Trp29 of the target, a thioredoxin from Gordonia, presents a large indole ring on the loop that continues through Cys30 into a helix. That helix carries Gly31, Arg32, Tyr33, Arg35 and, farther along, Ala37, Leu40 and Glu41, while Thr55 and Asn57 lie on a strand. The binder is an antibody Fv. Its residues are prefixed H: or L: and numbered sequentially along each chain, and target residues have no prefix. All structures and binding effects here come from computation and would need confirming by experiment.

Target: MEIRALTNSAIGEVLRSDKLVLVDFWAGWCGRYTRFAPVLEAFAAAHGEKVDVRTVNADHEAGLVTTYGISSLPTLLLFSGGRVAATVRNPATLSDLEEQLADHL

Starting design: VH: QVQLQQPGAELVKPGASVKLSCKASGYTLGISLMNWVKQRPGQGLEWIGNILTYNGDTHYNEKFKNKATLTVDTSSSTAYMQLSSLTSDDSAVYYCANFTFDGAYWGQGTLVTVSA VL: DIVMTQAAPSVPVTPGESVSISCRSSKSLVDPDVDSYLYWFLQRPGQSPQLLIYRVSNRASGVPDRFSGSGSGTAFTLRISRVEAEDVGVYYCLQFSYPPTTFGAGTKLELK

Predicted starting complex, target first:
């Protein structure tokens, strides 16, 4: 299952999808992300047919960080119909992420 | 199990460029950070930079920004570092390394010798 | 940039002794939402670095229990109880809690 990067120029088209879109905001070379990346990969493997999983590099996409008010990393936004349906901050495990998104899955 | 495979040595002339490889085996590259580290003989470890393997995003130590170029080929699970405009100061062992949440994996290092 | 300082460039030791190797960071590595990504490596002569301790105090797989790590904030310690001949080499601390990734200069452990 593929996890693709997302940029400011591409987000409008991606969010027009009929699928749920989970967008992970991250700063990719710091230690905090090394804990999180396996959780995101596991989620994409388990839920990728229903949820389009994307990442945003917060160091490169300041416009998106500002637009969505991202104040801590990692932060995940679940989009449904182009609108934010849920926010998850720093999930520790796949189960934690799944539980926080359960009402939407 | 993860293994990072690097060639043992490269002999190059001053002014030339060299492209060093680091092939990951034991898993496919996913979302990971491949780091590159320089060590001159008898000296400590210097971080050169890293590359995010799934999209090619790079971060460099300012000292190496004009010396090193990092790339990745995900289809072959191979990361690369090109060193340009080589001088004798570039003679060193160069490691690739993957630092993870609960581990770290190092290649065996490539000895680069810059000699006329 | 966070500077990692290992004040002792070398430590002579007799086999069987216990030693401590210090590493200090120029900025606190503690964050309410972040583990401290402070790692310890051993580089034996002619070899690649080998992971000993990850995230301050966690021993890597296969590392003898005579190695332990401790510390928080800006001060970190690697302790080796009952030093053995195979422990000879250079010990480096590394932080990657905050960019850029930085190493200490190393502390060489030498047998007397």
């Amino acid at each position: 299952m593929e996890i693709r990067a997302l940029t400011n120029s591409a987000i409008g088209e991606v969010l027009r999808s009929d699928k749920l879109v989970l967008v992970d905001f991250w700063a990719g070379w710091c230690g905090r992300y090394t804990r999180f990346a396996p959780v995101l990969e596991a989620f994409a493997a388990a839920h990728g047919e229903k949820v389009d999983v994307r990442t945003v590099n917060a160091d490169h996409e300041a416009g998106l960080v500002t637009t969505y008010g991202i104040s801590s990393l990692p932060t995940l936004l679940l989009f449904s119909g182009g609108r934010v349906a849920a926010t998850v901050r720093n999930p520790a495990t796949l189960s934690d992420l799944e539980e926080q998104l359960a009402d939407h899955l | 199990q993860v293994q990072l495979q690097q060639p043992g040595a490269e002999l190059v002339k001053p002014g030339a460029s060299v492209k060093l490889s680091c092939k990951a085996s034991g898993y496919t590259l996913g979302i990971s950070l491949m780091n590159w580290v320089k060590q001159r003989p008898g000296q400590g470890l210097e971080w050169i930079g890293n590359i995010l393997t799934y999209n090619g995003d790079t971060h460099y130590n300012e000292k190496f920004k004009n010396k090193a170029t990092l790339t990745v080929d995900t289809s072959s699970s191979t990361a690369y570092m090109q060193l340009s405009s080589l001088t004798s100061d570039d003679s060193a062992v160069y490691y690739c390394a993957n630092f993870t949440f609960d581990g770290a994996y190092w290649g065996q290092g490539t000895l680069v010798t810059v000699s006329a | 940039d966070i500077v990692m300082t290992q004040a002792a460039p070398s430590v002579p030791v007799t086999p069987g002794e216990s030693v401590s190797i210090s590493c200090r960071s120029s900025k606190s590595l503690v964050d309410p939402d972040v583990d401290s990504y402070l790692y310890w490596f051993l580089q034996r002569p002619g070899q690649s670095p080998q992971l000993l301790i990850y995230r301050v105090s966690n021993r890597a797989s296969g590392v003898p229990d005579r190695f332990s790590g401790s510390g928080s904030g800006t001060a970190f310690t690697l302790r080796i109880s009952r030093v053995e001949a195979e422990d000879v080499g250079v010990y480096y601390c590394l932080q990657f809690s905050y960019p850029p990734t930085t190493f200490g200069a190393g502390t060489k452990l030498e047998l007397k």

The first mutant is H:Ile31→Met in CDR-H1, where isoleucine rests against Ile3, Tyr33, Ala37 and Glu41 and hydrogen-bonds to Glu41 through its backbone. It is predicted to bind more tightly and becomes the working design. Methionine keeps these contacts and adds Leu40, so a longer, flexible side chain probably fills this largely hydrophobic patch better.

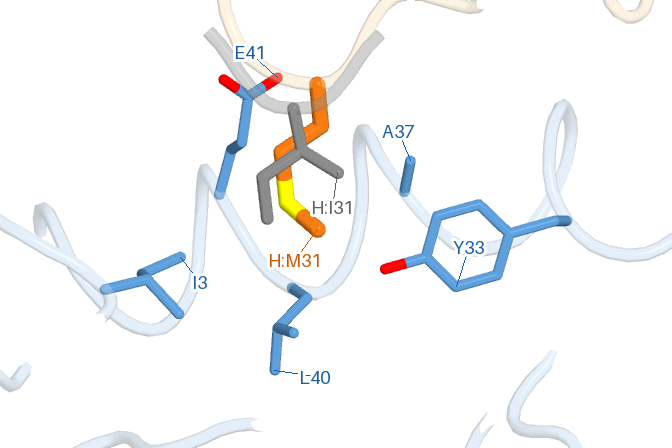
H:Ile31→Met beside Ile3, Tyr33, Ala37, Leu40 and Glu41, with the old side chain gray, the new one orange and target residues blue. Throughout, dashed lines are the polar contacts of just the one model drawn; only those that persist from model to model count as bonds in the text.

Next, L:Tyr37→Asn is paired with L:Thr101→Ile. The CDR-L1 tyrosine lies against Gly31 and Arg32 and hydrogen-bonds to the Gly31 backbone, while the CDR-L3 threonine makes no lasting contact. The result is a large predicted loss, with no reliable model of the complex. Losing the ring over Gly31 is a plausible cause, though the two changes cannot be separated.

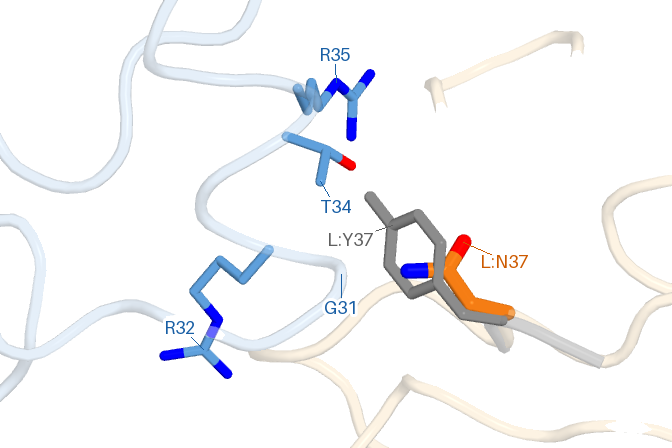
L:Tyr37→Asn overlaid on the earlier pose, near Gly31, Arg32, Thr34 and Arg35.

H:Leu52→Ile, L:Tyr37→Thr and L:Pro100→Leu come together. The CDR-H2 leucine touches Trp26 and Tyr33, the tyrosine covers Gly31, and the CDR-L3 proline has no steady partner. This is computed to be strongly unfavorable, and the binding mode is uncertain. Threonine may be too short to replace the ring, but either other change could contribute.

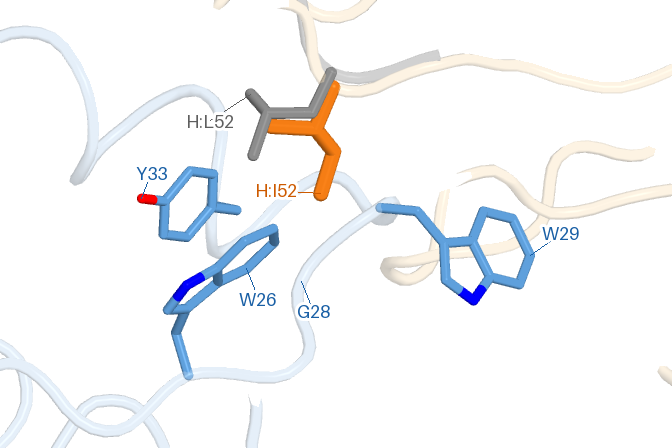
H:Leu52→Ile overlaid on the earlier pose, near Trp26, Gly28, Trp29 and Tyr33.

L:Phe96→Pro alters a CDR-L3 residue that sits against Gly31 and shares a backbone-to-backbone hydrogen bond with it. Predicted affinity is far lower, and no dependable pose emerges. Proline removes the phenyl ring and constrains the main chain, either of which could spoil the close approach to Gly31.

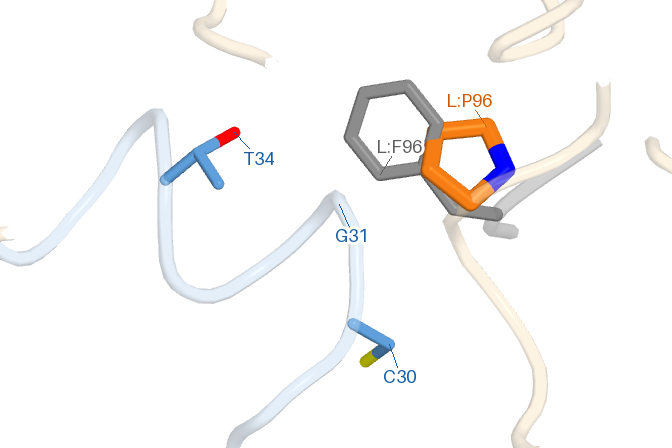
L:Phe96→Pro overlaid on the earlier pose, near Cys30, Gly31 and Thr34.

H:Phe101→Tyr and L:Asp35→Glu both involve Arg35. The CDR-H3 phenylalanine contacts it and Thr34, and the CDR-L1 aspartate forms a salt bridge with it. The predicted effect is positive, and both changes are kept. Tyrosine stays on Arg35 but leaves Thr34, and glutamate preserves the salt bridge. An aromatic ring and a carboxylate both suit arginine, but the contacts do not explain the improvement.

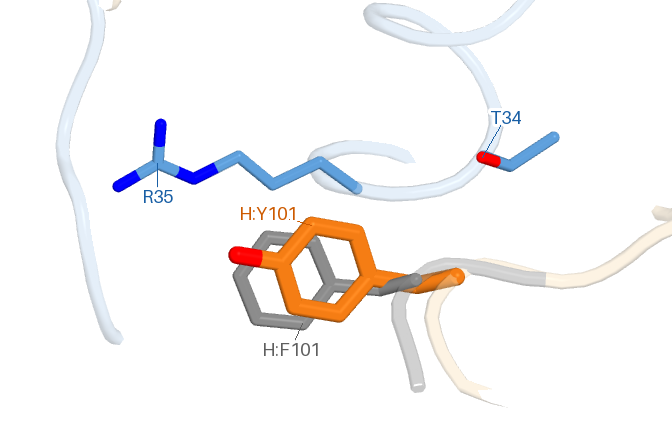
H:Phe101→Tyr beside Thr34 and Arg35.

H:Leu52→Ala shortens a side chain that lies against Trp29 and Tyr33 in the current model. Predicted affinity is essentially unchanged, so the working design stands. Alanine only grazes Tyr33, and L:Tyr37 loses touch with Arg32. The leucine's bulk apparently contributes little.

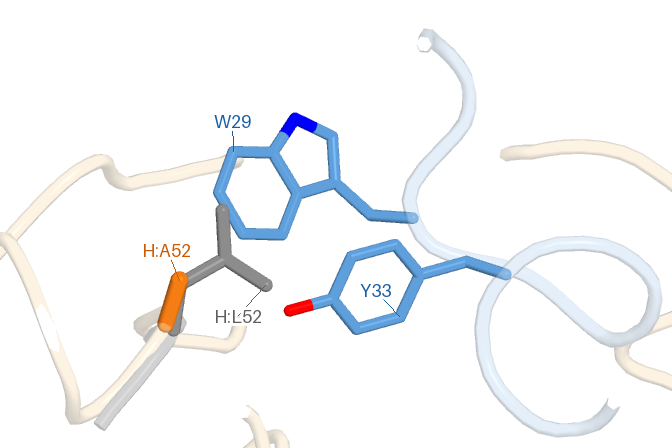
H:Leu52→Ala beside Trp29 and Tyr33.

The next mutant combines H:Tyr54→Gln, L:Tyr37→Arg and L:Tyr98→Leu. H:Tyr54, in CDR-H2, contacts Ile3 and hydrogen-bonds to Thr55, L:Tyr37 covers Gly31 and Arg32, and L:Tyr98 brushes Cys30. It is predicted to bind much more weakly and cannot be placed with confidence. A positive charge near Arg32 and Arg35 may be repelled, although the loss of any of these rings could also matter.

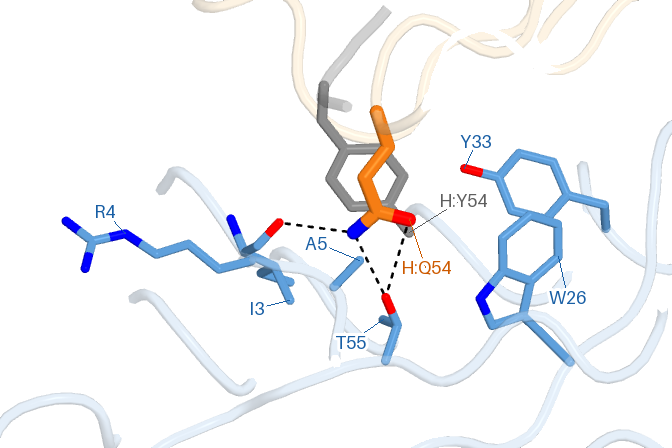
H:Tyr54→Gln beside Ile3, Arg4, Ala5, Trp26, Tyr33 and Thr55.

L:Val34→Gln changes a CDR-L1 residue that touched Arg32 at the start but now has no steady contact. It brings a predicted gain and is carried forward. Glutamine does not engage the target either, and L:Tyr37 slips off Arg32, so the contacts offer no explanation. A polar side chain may simply suit this loop better.

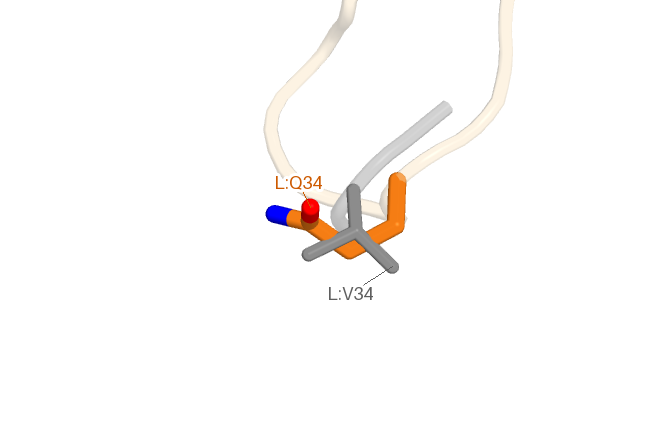
L:Val34→Gln, with no target residue close enough to draw.

L:Pro100→Ser replaces the CDR-L3 proline, which likewise has no consistent partner on the target. The predicted effect is strongly negative. Serine makes no lasting contact, and L:Tyr37 even regains Arg32. The cause is probably indirect: proline may shape the loop that presents L:Phe96 and L:Pro99, a role that the earlier leucine could not have filled either.

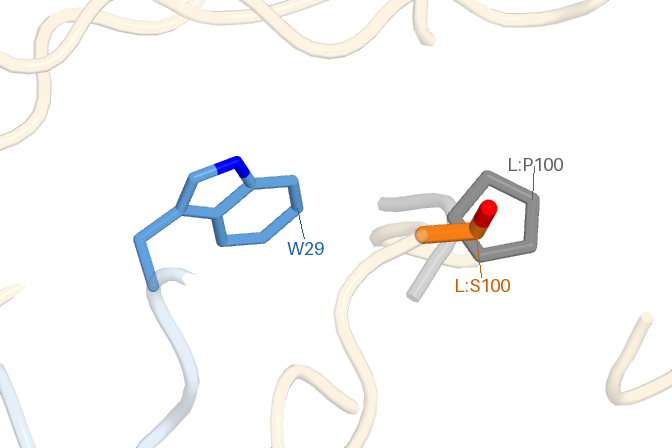
L:Pro100→Ser near Trp29.

H:Gly30→Ser is tried with H:Leu52→Ala. The CDR-H1 glycine skims Glu41, and the leucine contacts Trp26 and Tyr33. The pair is computed to be unfavorable and is dropped. Serine gains a hydrogen bond to Glu41, while alanine holds no steady contact. Since alanine alone was neutral earlier, serine is the likelier cause, perhaps because the loop needs glycine's backbone freedom.

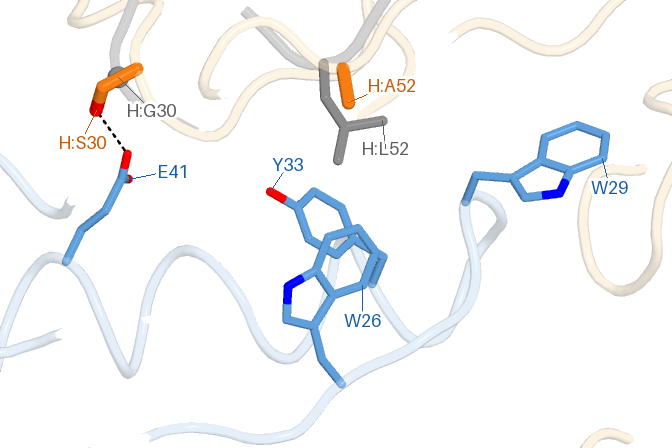
H:Leu52→Ala and H:Gly30→Ser near Trp26, Trp29, Tyr33 and Glu41.

H:Leu52→Ala, H:Tyr54→Val and H:Asp57→Thr all fall in CDR-H2. The leucine touches Trp26 and Tyr33, the tyrosine lies on Ala5 and Thr55 with hydrogen bonds to Trp26 and Thr55, and the aspartate hydrogen-bonds to Asn57. Predicted affinity is higher, and all three join the working design. Alanine and threonine now meet Trp29, threonine keeps the Asn57 bond, and valine rests on Ile3 and Thr55. H:Leu33 also reaches Cys30, and H:Asn50 hydrogen-bonds to the Trp29 backbone. Together, the compact side chains may let the heavy chain settle closer around the tryptophan.

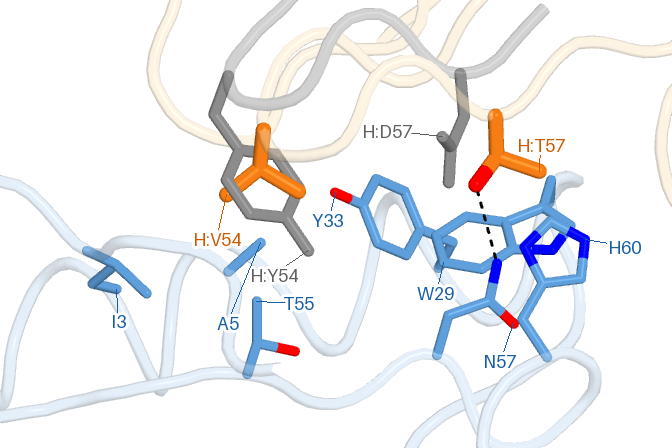
H:Tyr54→Val and H:Asp57→Thr among Ile3, Ala5, Trp29, Tyr33, Thr55, Asn57 and His60.

H:Gly30→Asn, H:Val54→Met and L:Asp33→Met follow. The glycine lies at the edge of Glu41 and the valine on Ile3 and Thr55, while the CDR-L1 aspartate forms salt bridges with Arg32 and Arg35 and a hydrogen bond with Asn90. A large predicted loss results. H:Asn30 makes only glancing contacts and H:Met54 keeps valine's partners, but L:Met33 merely rests on Arg35 and Asn90. L:Glu35 pairs with Arg35, while the H:Leu33–Cys30 contact and the H:Thr57–Asn57 bond disappear. Removing the charge that served both arginines is the most evident suspect, though it is not isolated.

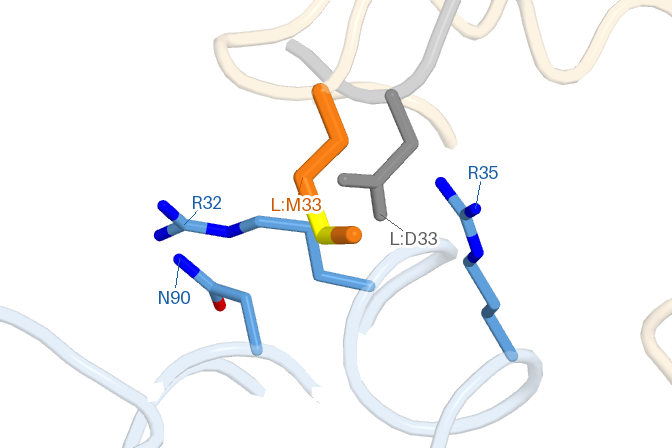
L:Asp33→Met beside Arg32, Arg35 and Asn90.

Another mutant carries H:Gly30→Asp, H:Thr100→Gln and L:Phe96→His. The glycine and the CDR-H3 threonine lightly touch Glu41 and Thr34, respectively, and the phenylalanine sits on Gly31. It is computed to be highly unfavorable. Histidine keeps the Gly31 contact and backbone bond and adds Cys30, while aspartate grazes Ile3 and glutamine Thr34, so the contacts do not account for the drop. Losing the glycine, adding an acid near Glu41 or making the ring polar could each be responsible.

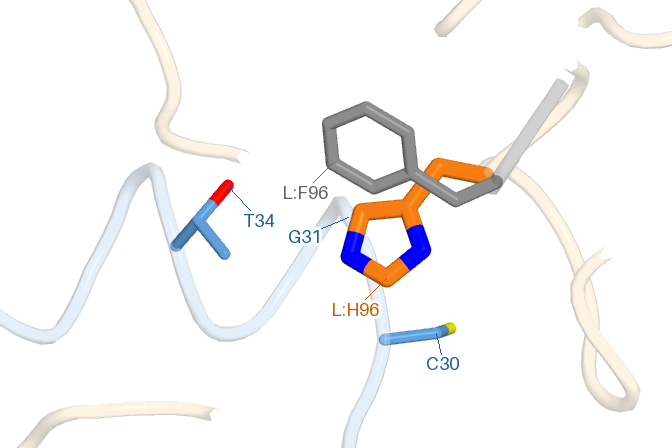
L:Phe96→His beside Cys30, Gly31 and Thr34.

H:Ser32→Asn accompanies L:Tyr37→Phe. The CDR-H1 serine just reaches Tyr33, and the tyrosine covers Gly31 and hydrogen-bonds to its backbone. Predicted binding stays about level, and neither change is adopted. Asparagine remains marginal, and phenylalanine still covers Gly31 without the hydrogen bond. H:Tyr101 picks up Thr34, while H:Asn50 loses its bond to Trp29. Set beside the other substitutions at L:37, this suggests that the ring matters more than the hydroxyl.

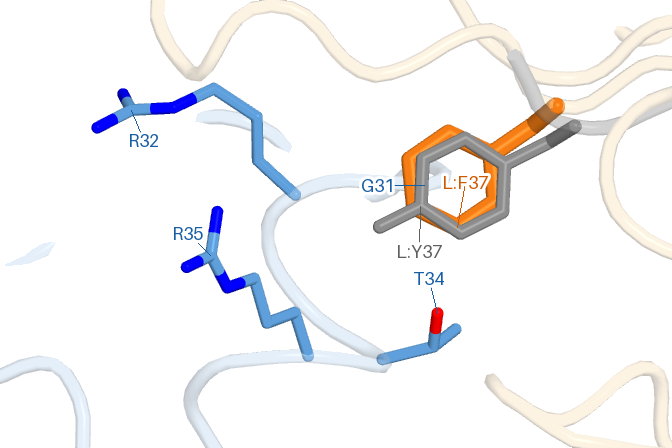
L:Tyr37→Phe near Gly31, Arg32, Thr34 and Arg35.

H:Phe99→Thr, L:Glu35→Asp and L:Tyr37→Lys are made together. The CDR-H3 phenylalanine and the glutamate have only faint contact with Thr34 and Arg35, respectively, while the tyrosine lies on Gly31. Predicted affinity is much lower, with no trustworthy pose. As in the other such cases at L:37, the ring is gone, and lysine also brings positive charge toward the arginines. The accompanying changes may share the blame.

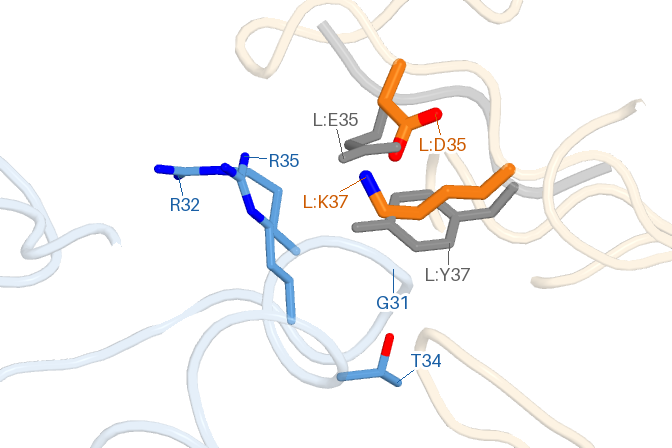
L:Tyr37→Lys and L:Glu35→Asp overlaid on the earlier pose, near Gly31, Arg32, Thr34 and Arg35.

H:Leu33→Val is combined with L:Ser97→Thr. The CDR-H1 leucine spans Trp29, Cys30 and Tyr33, and the CDR-L3 serine skims Cys30 and Gly31. The mutant is predicted to bind far more weakly. Threonine touches what serine did, but valine misses Cys30, and H:Asn50, H:Ala52 and H:Thr57 all lose Trp29. New contacts from H:Tyr101 to Thr34 and L:Glu35 to Arg35 evidently do not compensate. Either branched replacement could be disturbing the fit around the tryptophan.

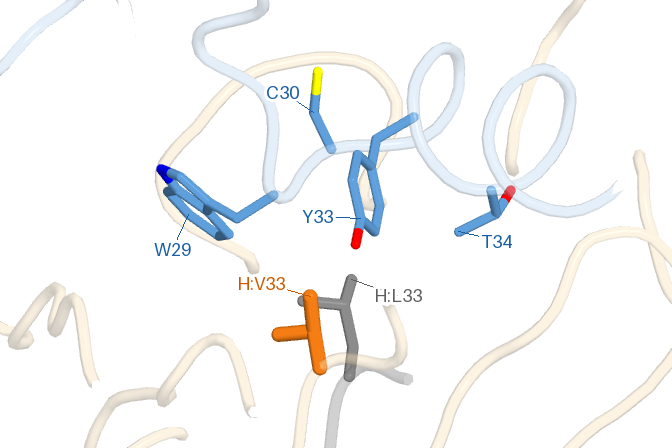
H:Leu33→Val beside Trp29, Cys30, Tyr33 and Thr34.

H:Met31→Val and H:Thr57→Ile replace the methionine that fills the patch around Leu40 and the threonine that touches Trp29 and hydrogen-bonds to Asn57. The predicted effect is negative, and the working design is retained. Valine keeps Ala37, Glu41 and a backbone bond to Tyr33 but falls short of Ile3 and Leu40. Isoleucine leaves Trp29 and touches Asn57 without a hydrogen bond. Both shortfalls plausibly contribute.

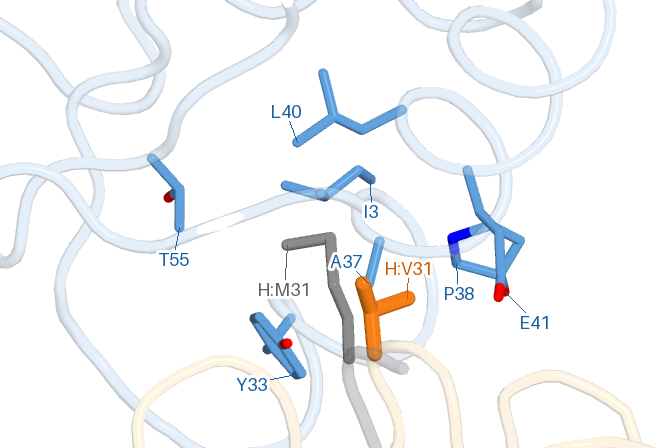
H:Met31→Val among Ile3, Tyr33, Ala37, Pro38, Leu40, Glu41 and Thr55.

The best design overall carries H:Ile31→Met, H:Leu52→Ala, H:Tyr54→Val, H:Asp57→Thr, H:Phe101→Tyr, L:Val34→Gln and L:Asp35→Glu. It shows a large predicted gain over the start, and its interface is modelled with confidence.

Final design: VH: QVQLQQPGAELVKPGASVKLSCKASGYTLGMSLMNWVKQRPGQGLEWIGNIATVNGTTHYNEKFKNKATLTVDTSSSTAYMQLSSLTSDDSAVYYCANFTYDGAYWGQGTLVTVSA VL: DIVMTQAAPSVPVTPGESVSISCRSSKSLVDPDQESYLYWFLQRPGQSPQLLIYRVSNRASGVPDRFSGSGSGTAFTLRISRVEAEDVGVYYCLQFSYPPTTFGAGTKLELK

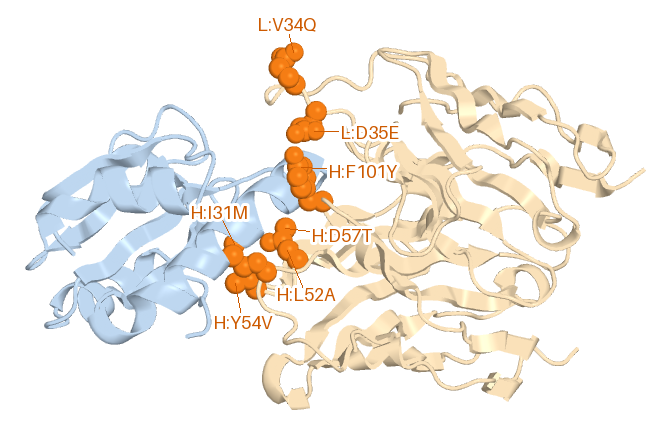
The final complex, with the target pale blue, the binder pale orange and side chains that differ from the start as orange spheres.

Against this thioredoxin, the predictions favor a close enclosure of Trp29 and Cys30 by H:Leu33, H:Asn50, H:His59 and L:Pro99, together with compact side chains at H:52, H:54 and H:57, the last able to hydrogen-bond to Asn57. They favor a long hydrophobic residue at H:31 that reaches Ile3 and Leu40. Gly31 appears to want aromatic cover from L:Phe96 and from tyrosine or phenylalanine at L:37, along with the backbone bond from L:96. Arg32 and Arg35 are best met by an acid at L:33, with an aromatic ring at H:101 against Arg35.

The predictions argue against proline at L:96 and against replacing L:Pro100, even though it makes no steady contact. On the less direct evidence of combined changes, they also discourage small or positively charged residues at L:37, removing the charge at L:33, shortening H:31 or H:33, and adding a side chain at H:Gly30.